Engineer: The target is a Cro/CI family transcriptional regulator from Halomonadaceae, and the binder is an antibody Fv.

Target sequence: MKKRHDGLLDWIKQASDEQISSTGTTRAYLKQIGYGNKVASPQIAVKVELASSGRVTRRGLRPDDWYVIWPELTASDSPPSNTPKLTPRQTPATTA

Starting heavy and light chains: VH: QITLKESGPTLVKPTQTLTLTCTFSGFPPSESVAIDSWIRQPPGKALEWLASIFSNDDKDYNPSLKSRLTVTKDTSKNQVVLTMTNMDPVDTATYYCARLLASTKEYWGQGTLVTVSS VL: DIQMTQSPSSLSTSVGDRVTITCRASQDIYEDLAWYQQKPGKAPKLLIYDADTLYSGVASRFSGSGSGTDFTFTISSLQPEDVATYFCQQTFGILTTFGQGTKLEIK

What does the site look like?

Analyst: It spans a helical stretch of the target, including A28, Y29, K31, Q32 and Y35, and flanking loop residues such as G24, T25, N37 and K38. Every structure and binding effect here is computed, not measured. Numbering runs sequentially along each chain, and each mutant is compared with the template, meaning the best design so far.

Engineer: Heavy V33 in CDR-H1 rests against target G24 and T25, and heavy N56 in CDR-H2 hydrogen-bonds to target Y29. True or false: heavy V33N+N56I strengthens predicted binding.

Analyst: False; predicted binding is essentially unchanged, so the template stays. Heavy N33 adds hydrogen bonds to the backbone of target S21 and T25, while heavy I56 has no lasting contact. A gain and a loss may cancel, but neither is isolated.

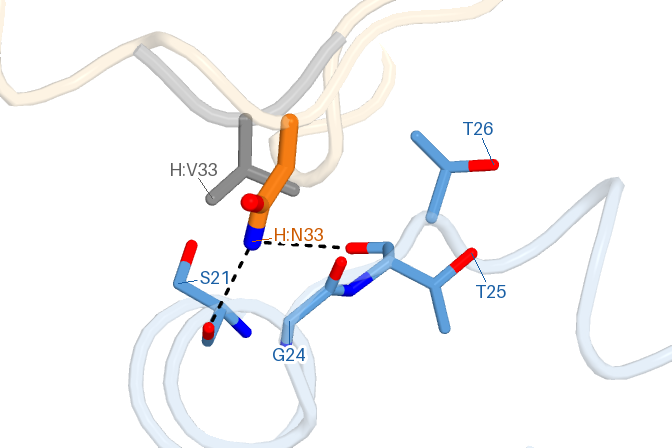
Heavy V33N, with the old side chain in gray, the new one in orange, and target S21, G24, T25 and T26 in blue. Each close-up shows one of several predicted models, with close polar atoms joined by dashes; a bond that most other predictions lack is treated as absent in the text.

Engineer: Heavy D60 in CDR-H2 forms a salt bridge with target K38. Does heavy D60K make this a better binder in the predictions?

Analyst: No, a far worse one is predicted, with no reliable placement on the target. The likely cause is that a positive charge now faces a lysine, turning attraction into repulsion.

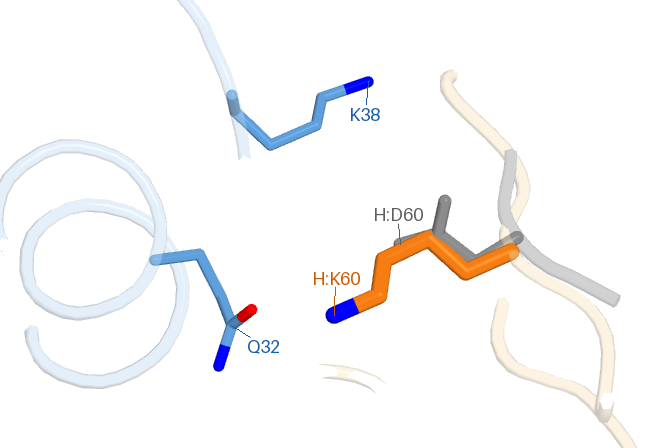
Heavy D60K beside target Q32 and K38.

Engineer: Heavy D58 also pairs with target K38, and it touches and hydrogen-bonds to target Y29. Light I94 in CDR-L3 touches target N37. Would heavy D58W + light I94K be expected to bind less well than the template?

Analyst: Yes, much weaker binding is predicted. The complex is too uncertain to read contacts from. Trading an acid for a bulky ring and adding a lysine near target K38 could both hurt.

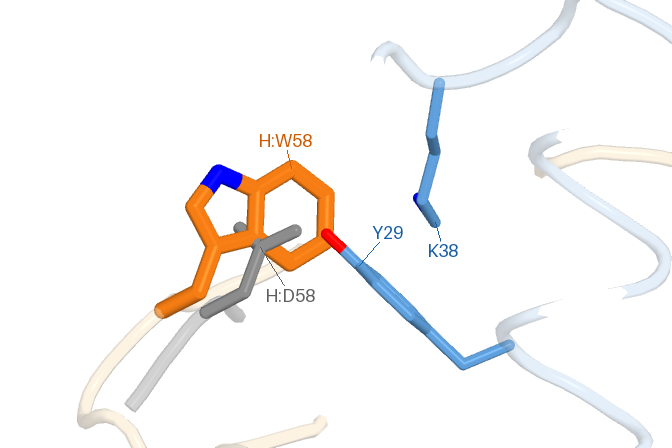
Heavy D58W beside target Y29 and K38.

Engineer: Heavy F54 in CDR-H2 lies against target Y29 and K38. Going by the predictions, would ordering heavy F54W give me a better binder than I have now?

Analyst: No, an equivalent one is predicted. Tryptophan keeps both contacts and reaches target A28, and heavy S55 gains a hydrogen bond to the backbone of target G24. The added contacts bring no evident benefit.

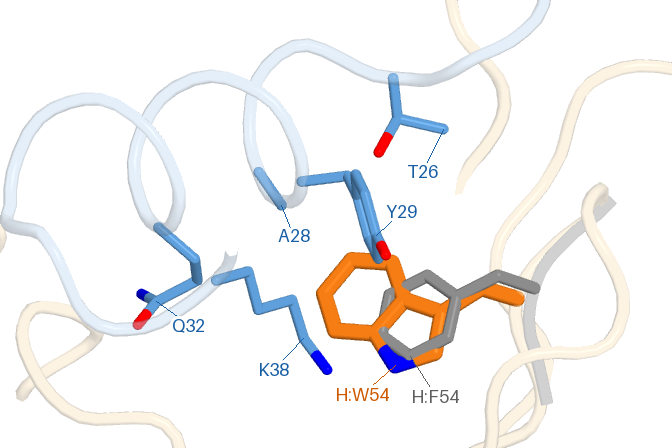
Heavy F54W among target T26, A28, Y29, Q32 and K38.

Engineer: Heavy A34 in CDR-H1 only grazes target T26. Say what heavy A34L does to the interaction.

Analyst: It is predicted to loosen it greatly, and no dependable bound arrangement emerges. So slight a contact doesn't explain that. Perhaps leucine has no room and displaces the loop.

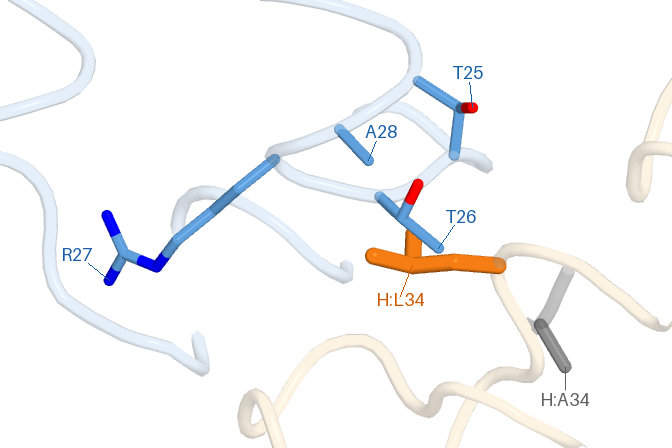
Heavy A34L laid onto the template's pose, with target T25, T26, R27 and A28.

Engineer: Light D32 in CDR-L1 makes a salt bridge with target K31, and touches and hydrogen-bonds to target Y35. Should light D32E be considered a predicted gain-of-binding mutant?

Analyst: Yes, it gains predicted binding and becomes the template. Glutamate keeps those interactions and also lies against target K31, while light Y30 now meets target Y35. The extra methylene probably lets the same charge fit more snugly.

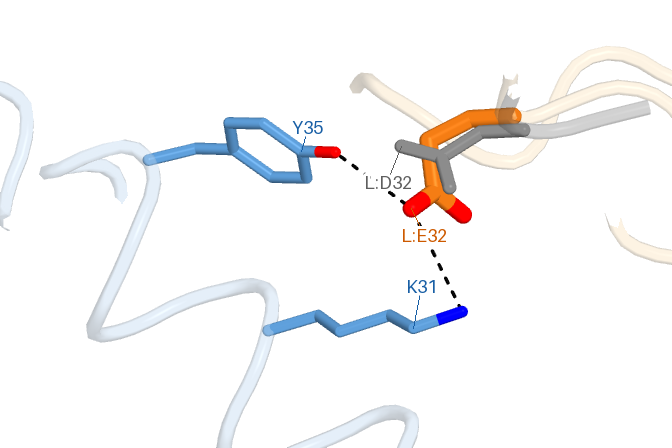
Light D32E beside target K31 and Y35.

Engineer: Back to heavy F54, against target Y29 and K38. True or false: heavy F54H strengthens predicted binding.

Analyst: True, modelled binding improves, and the substitution is carried forward. Histidine stays on target Y29 but no longer touches target K38. A smaller, more polar ring may suit this charged neighborhood better than phenylalanine or tryptophan, though the contacts alone don't explain the gain.

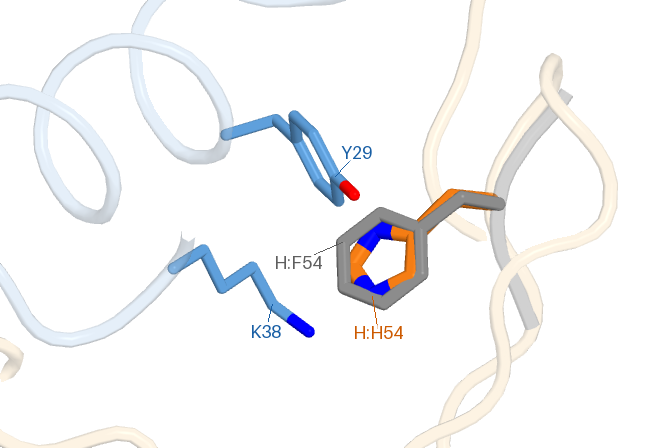
Heavy F54H beside target Y29 and K38.

Engineer: Heavy I35 in CDR-H1 sits against target T26, and heavy T104 in CDR-H3 just brushes target R27. Is heavy I35M+T104D expected to make this a better binder?

Analyst: Yes, it is predicted to, and both join the template. Heavy M35 settles on target A28, and heavy D104 forms a salt bridge with target R27. Backbone hydrogen bonds also appear from heavy A102 to target R27 and from light I94 to target Q32. Flexible nonpolar packing and charge pairing are both plausible reasons, but the credit can't be divided.

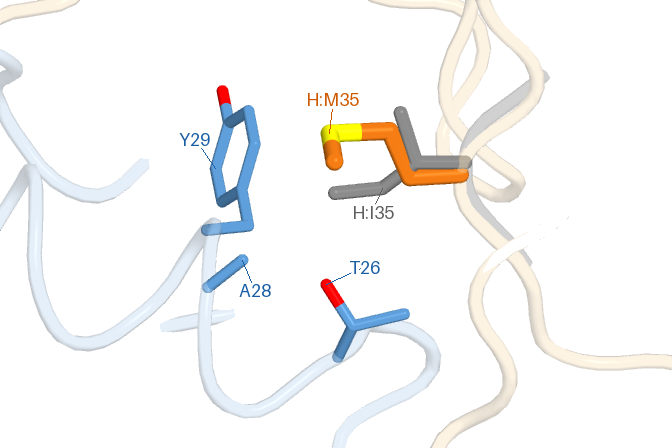
Heavy I35M beside target T26, A28 and Y29.

Engineer: Light F92 in CDR-L3 leans on target Y35 and makes backbone hydrogen bonds to target Q32 and N37. Would light F92V be expected to bind less well than the template?

Analyst: No, comparable binding is predicted, and the template stays. Valine preserves all those contacts, which suggests the backbone matters more here than the ring.

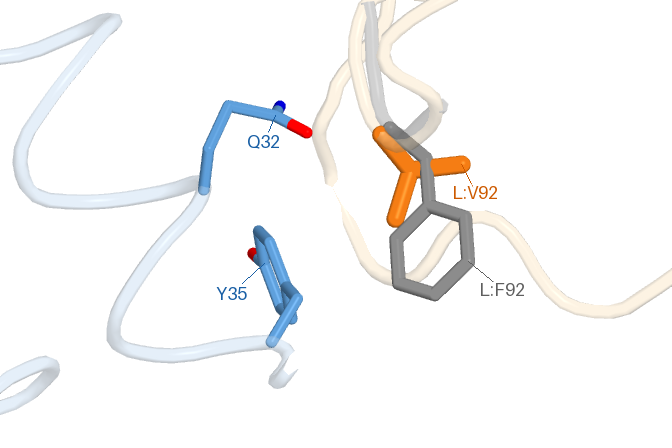
Light F92V beside target Q32 and Y35.

Engineer: Next to that phenylalanine, light G93 hardly reaches target Q32 and N37. Would ordering light F92T+G93A be predicted to give me a better binder?

Analyst: No, an equivalent binder is expected. Threonine keeps the backbone bonds and the contact with target Y35, and alanine remains as marginal as glycine. This stretch seems to tolerate modest side chains.

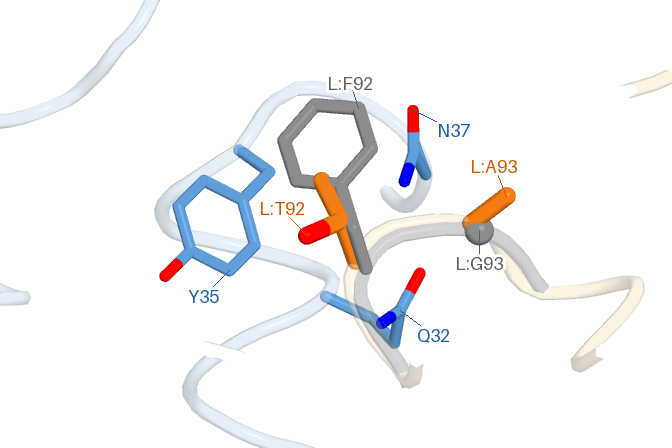
Light F92T+G93A beside target Q32, Y35 and N37.

Engineer: Heavy V33 still rests on target G24 and T25. Say what heavy V33I does to the interaction.

Analyst: Nothing notable; the computed interaction holds. Isoleucine keeps those contacts and extends to target S21, but a little more nonpolar surface against a serine apparently adds little.

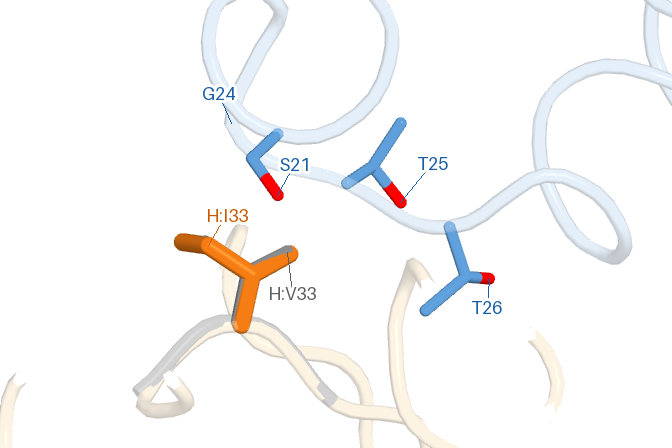
Heavy V33I among target S21, G24, T25 and T26.

Engineer: Light Y30 in CDR-L1 touches target R4 and Y35. As modelled, should light Y30L be considered a gain-of-binding mutant?

Analyst: No, the predicted effect is neutral. Leucine keeps target Y35 and lets go of target R4. Light E32 also loses its packing against target K31, and light I94 its backbone bond to target Q32, so those contacts look dispensable here.

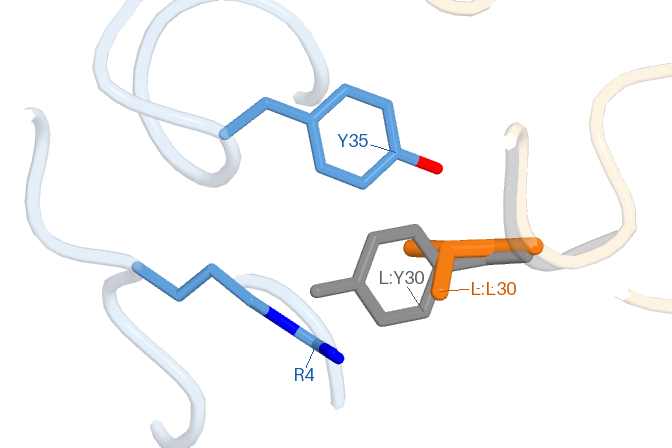
Light Y30L beside target R4 and Y35.

Engineer: Heavy D58 still hydrogen-bonds to target Y29 and pairs with target K38. True or false: heavy D58I strengthens computed binding.

Analyst: False; predicted binding gets weaker. Isoleucine touches target Y29 but can form neither polar interaction. Heavy N56 also loses its hold on target Y29 and I44, and a new hydrogen bond from heavy H54 to target T25 doesn't compensate. The carboxylate probably helps seat the whole loop.

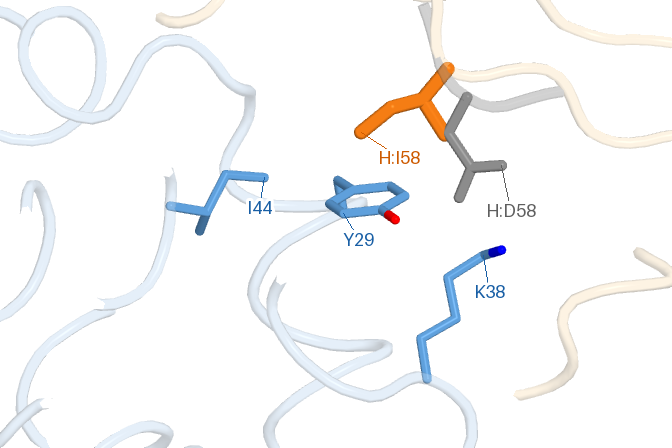
Heavy D58I beside target Y29, K38 and I44.

Engineer: Heavy S103 in CDR-H3 touches target D17, while light L95 in CDR-L3 has no consistent partner on the target. Is heavy S103G + light L95A expected to make this a better binder?

Analyst: No, it's predicted to be no different. Glycine only skims target D17 and R27, light A95 stays out of contact, and heavy A102 loses its backbone bond to target R27. Neither original side chain appears essential.

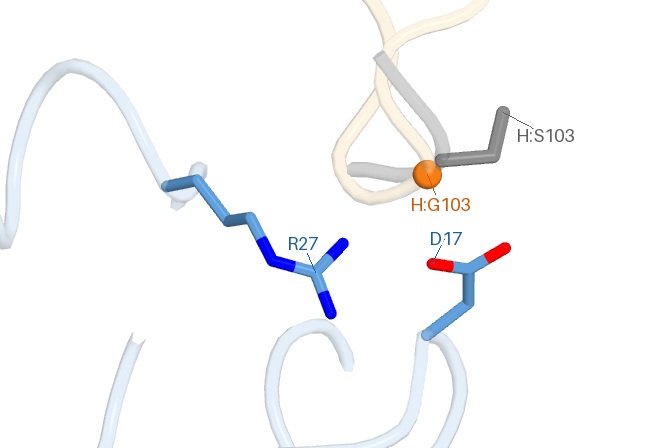
Heavy S103G beside target D17 and R27.

Engineer: Heavy D104 has its salt bridge with target R27. Is heavy D104E predicted to bind less well than the template?

Analyst: No, similar binding is expected. Glutamate lies against target R27 without the salt bridge. Either a nearby negative charge is enough, or that bridge contributes little.

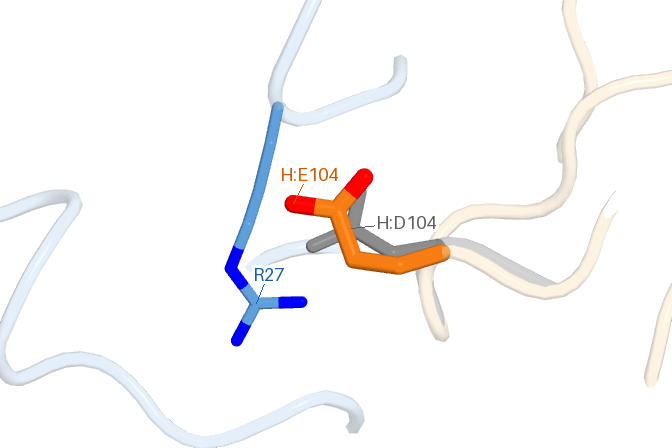
Heavy D104E beside target R27.

Engineer: Heavy D60 pairs with target K38, as heavy D104 does with target R27. Would ordering heavy D60M+D104I be expected to give me a better binder?

Analyst: No, a worse one is predicted. Each new side chain touches the old partner, but both salt bridges are gone. Heavy N56 again leaves target Y29 and I44, while heavy M35 gains target Y29 and heavy H54 gains target T25. Lost charge pairing is the likely cost, though neither substitution is isolated.

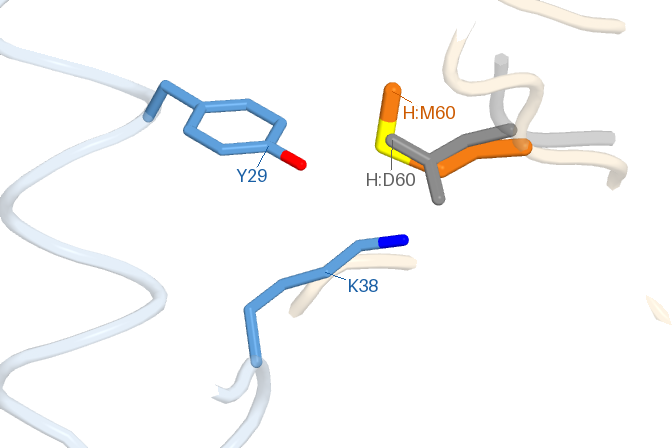
Heavy D60M beside target Y29 and K38.

Engineer: Take heavy D60 alone, with its bridge to target K38. Say what heavy D60W does to the interaction.

Analyst: It loosens the modelled interaction severely. Tryptophan lies against target Y29 and K38 without a salt bridge, and the surrounding contacts shift as in the previous mutant. Every replacement tried here removes the acid and comes with a loss, so the charge probably matters, and bulk may add to the damage.

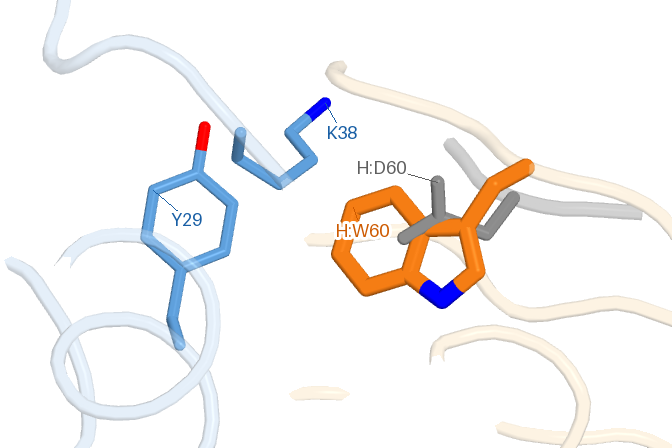
Heavy D60W beside target Y29 and K38.

Engineer: Which design comes out best overall?

Analyst: The one carrying light D32E and heavy I35M+F54H+T104D. It is predicted to bind far better than the starting design, and its interface is modelled with confidence.

Its sequences: VH: QITLKESGPTLVKPTQTLTLTCTFSGFPPSESVAMDSWIRQPPGKALEWLASIHSNDDKDYNPSLKSRLTVTKDTSKNQVVLTMTNMDPVDTATYYCARLLASDKEYWGQGTLVTVSS VL: DIQMTQSPSSLSTSVGDRVTITCRASQDIYEELAWYQQKPGKAPKLLIYDADTLYSGVASRFSGSGSGTDFTFTISSLQPEDVATYFCQQTFGILTTFGQGTKLEIK

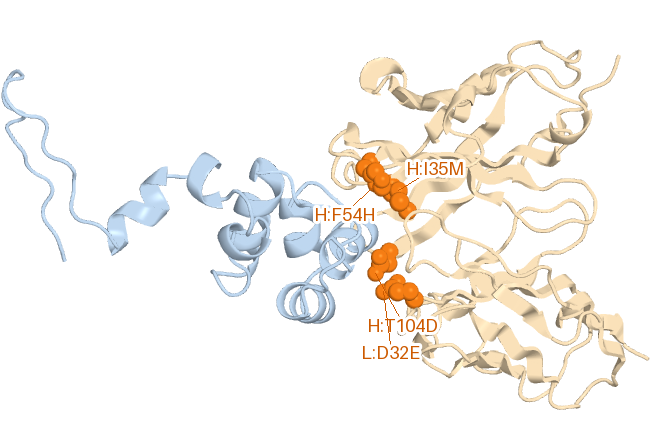
The whole final complex, with the target in pale blue, the binder in pale orange, and the side chains that differ from the start as orange spheres.

Engineer: So what does this target want from a binder?

Analyst: The predictions favor acids facing its basic residues. The clearest case is aspartate at heavy 58 and 60, both paired with target K38, with heavy D58 also bonding to target Y29. At target K31 and Y35 they favor glutamate over aspartate at light 32, alongside light D50, which is never varied. Histidine is the preferred ring at heavy 54, against target Y29. Methionine at heavy 35 and an acid at heavy 104 are favored together, facing target A28 and R27, and either acid serves.

Light CDR-L3 holds target Q32 and N37 largely through backbone bonds, which is probably why light 92 accepts several side chains. Light 30 and heavy 33 also have some latitude. The predictions argue against enlarging heavy A34 to leucine, putting a positive charge opposite target K38, or trading the CDR-H2 aspartates for hydrophobic residues, even ones that still touch the target.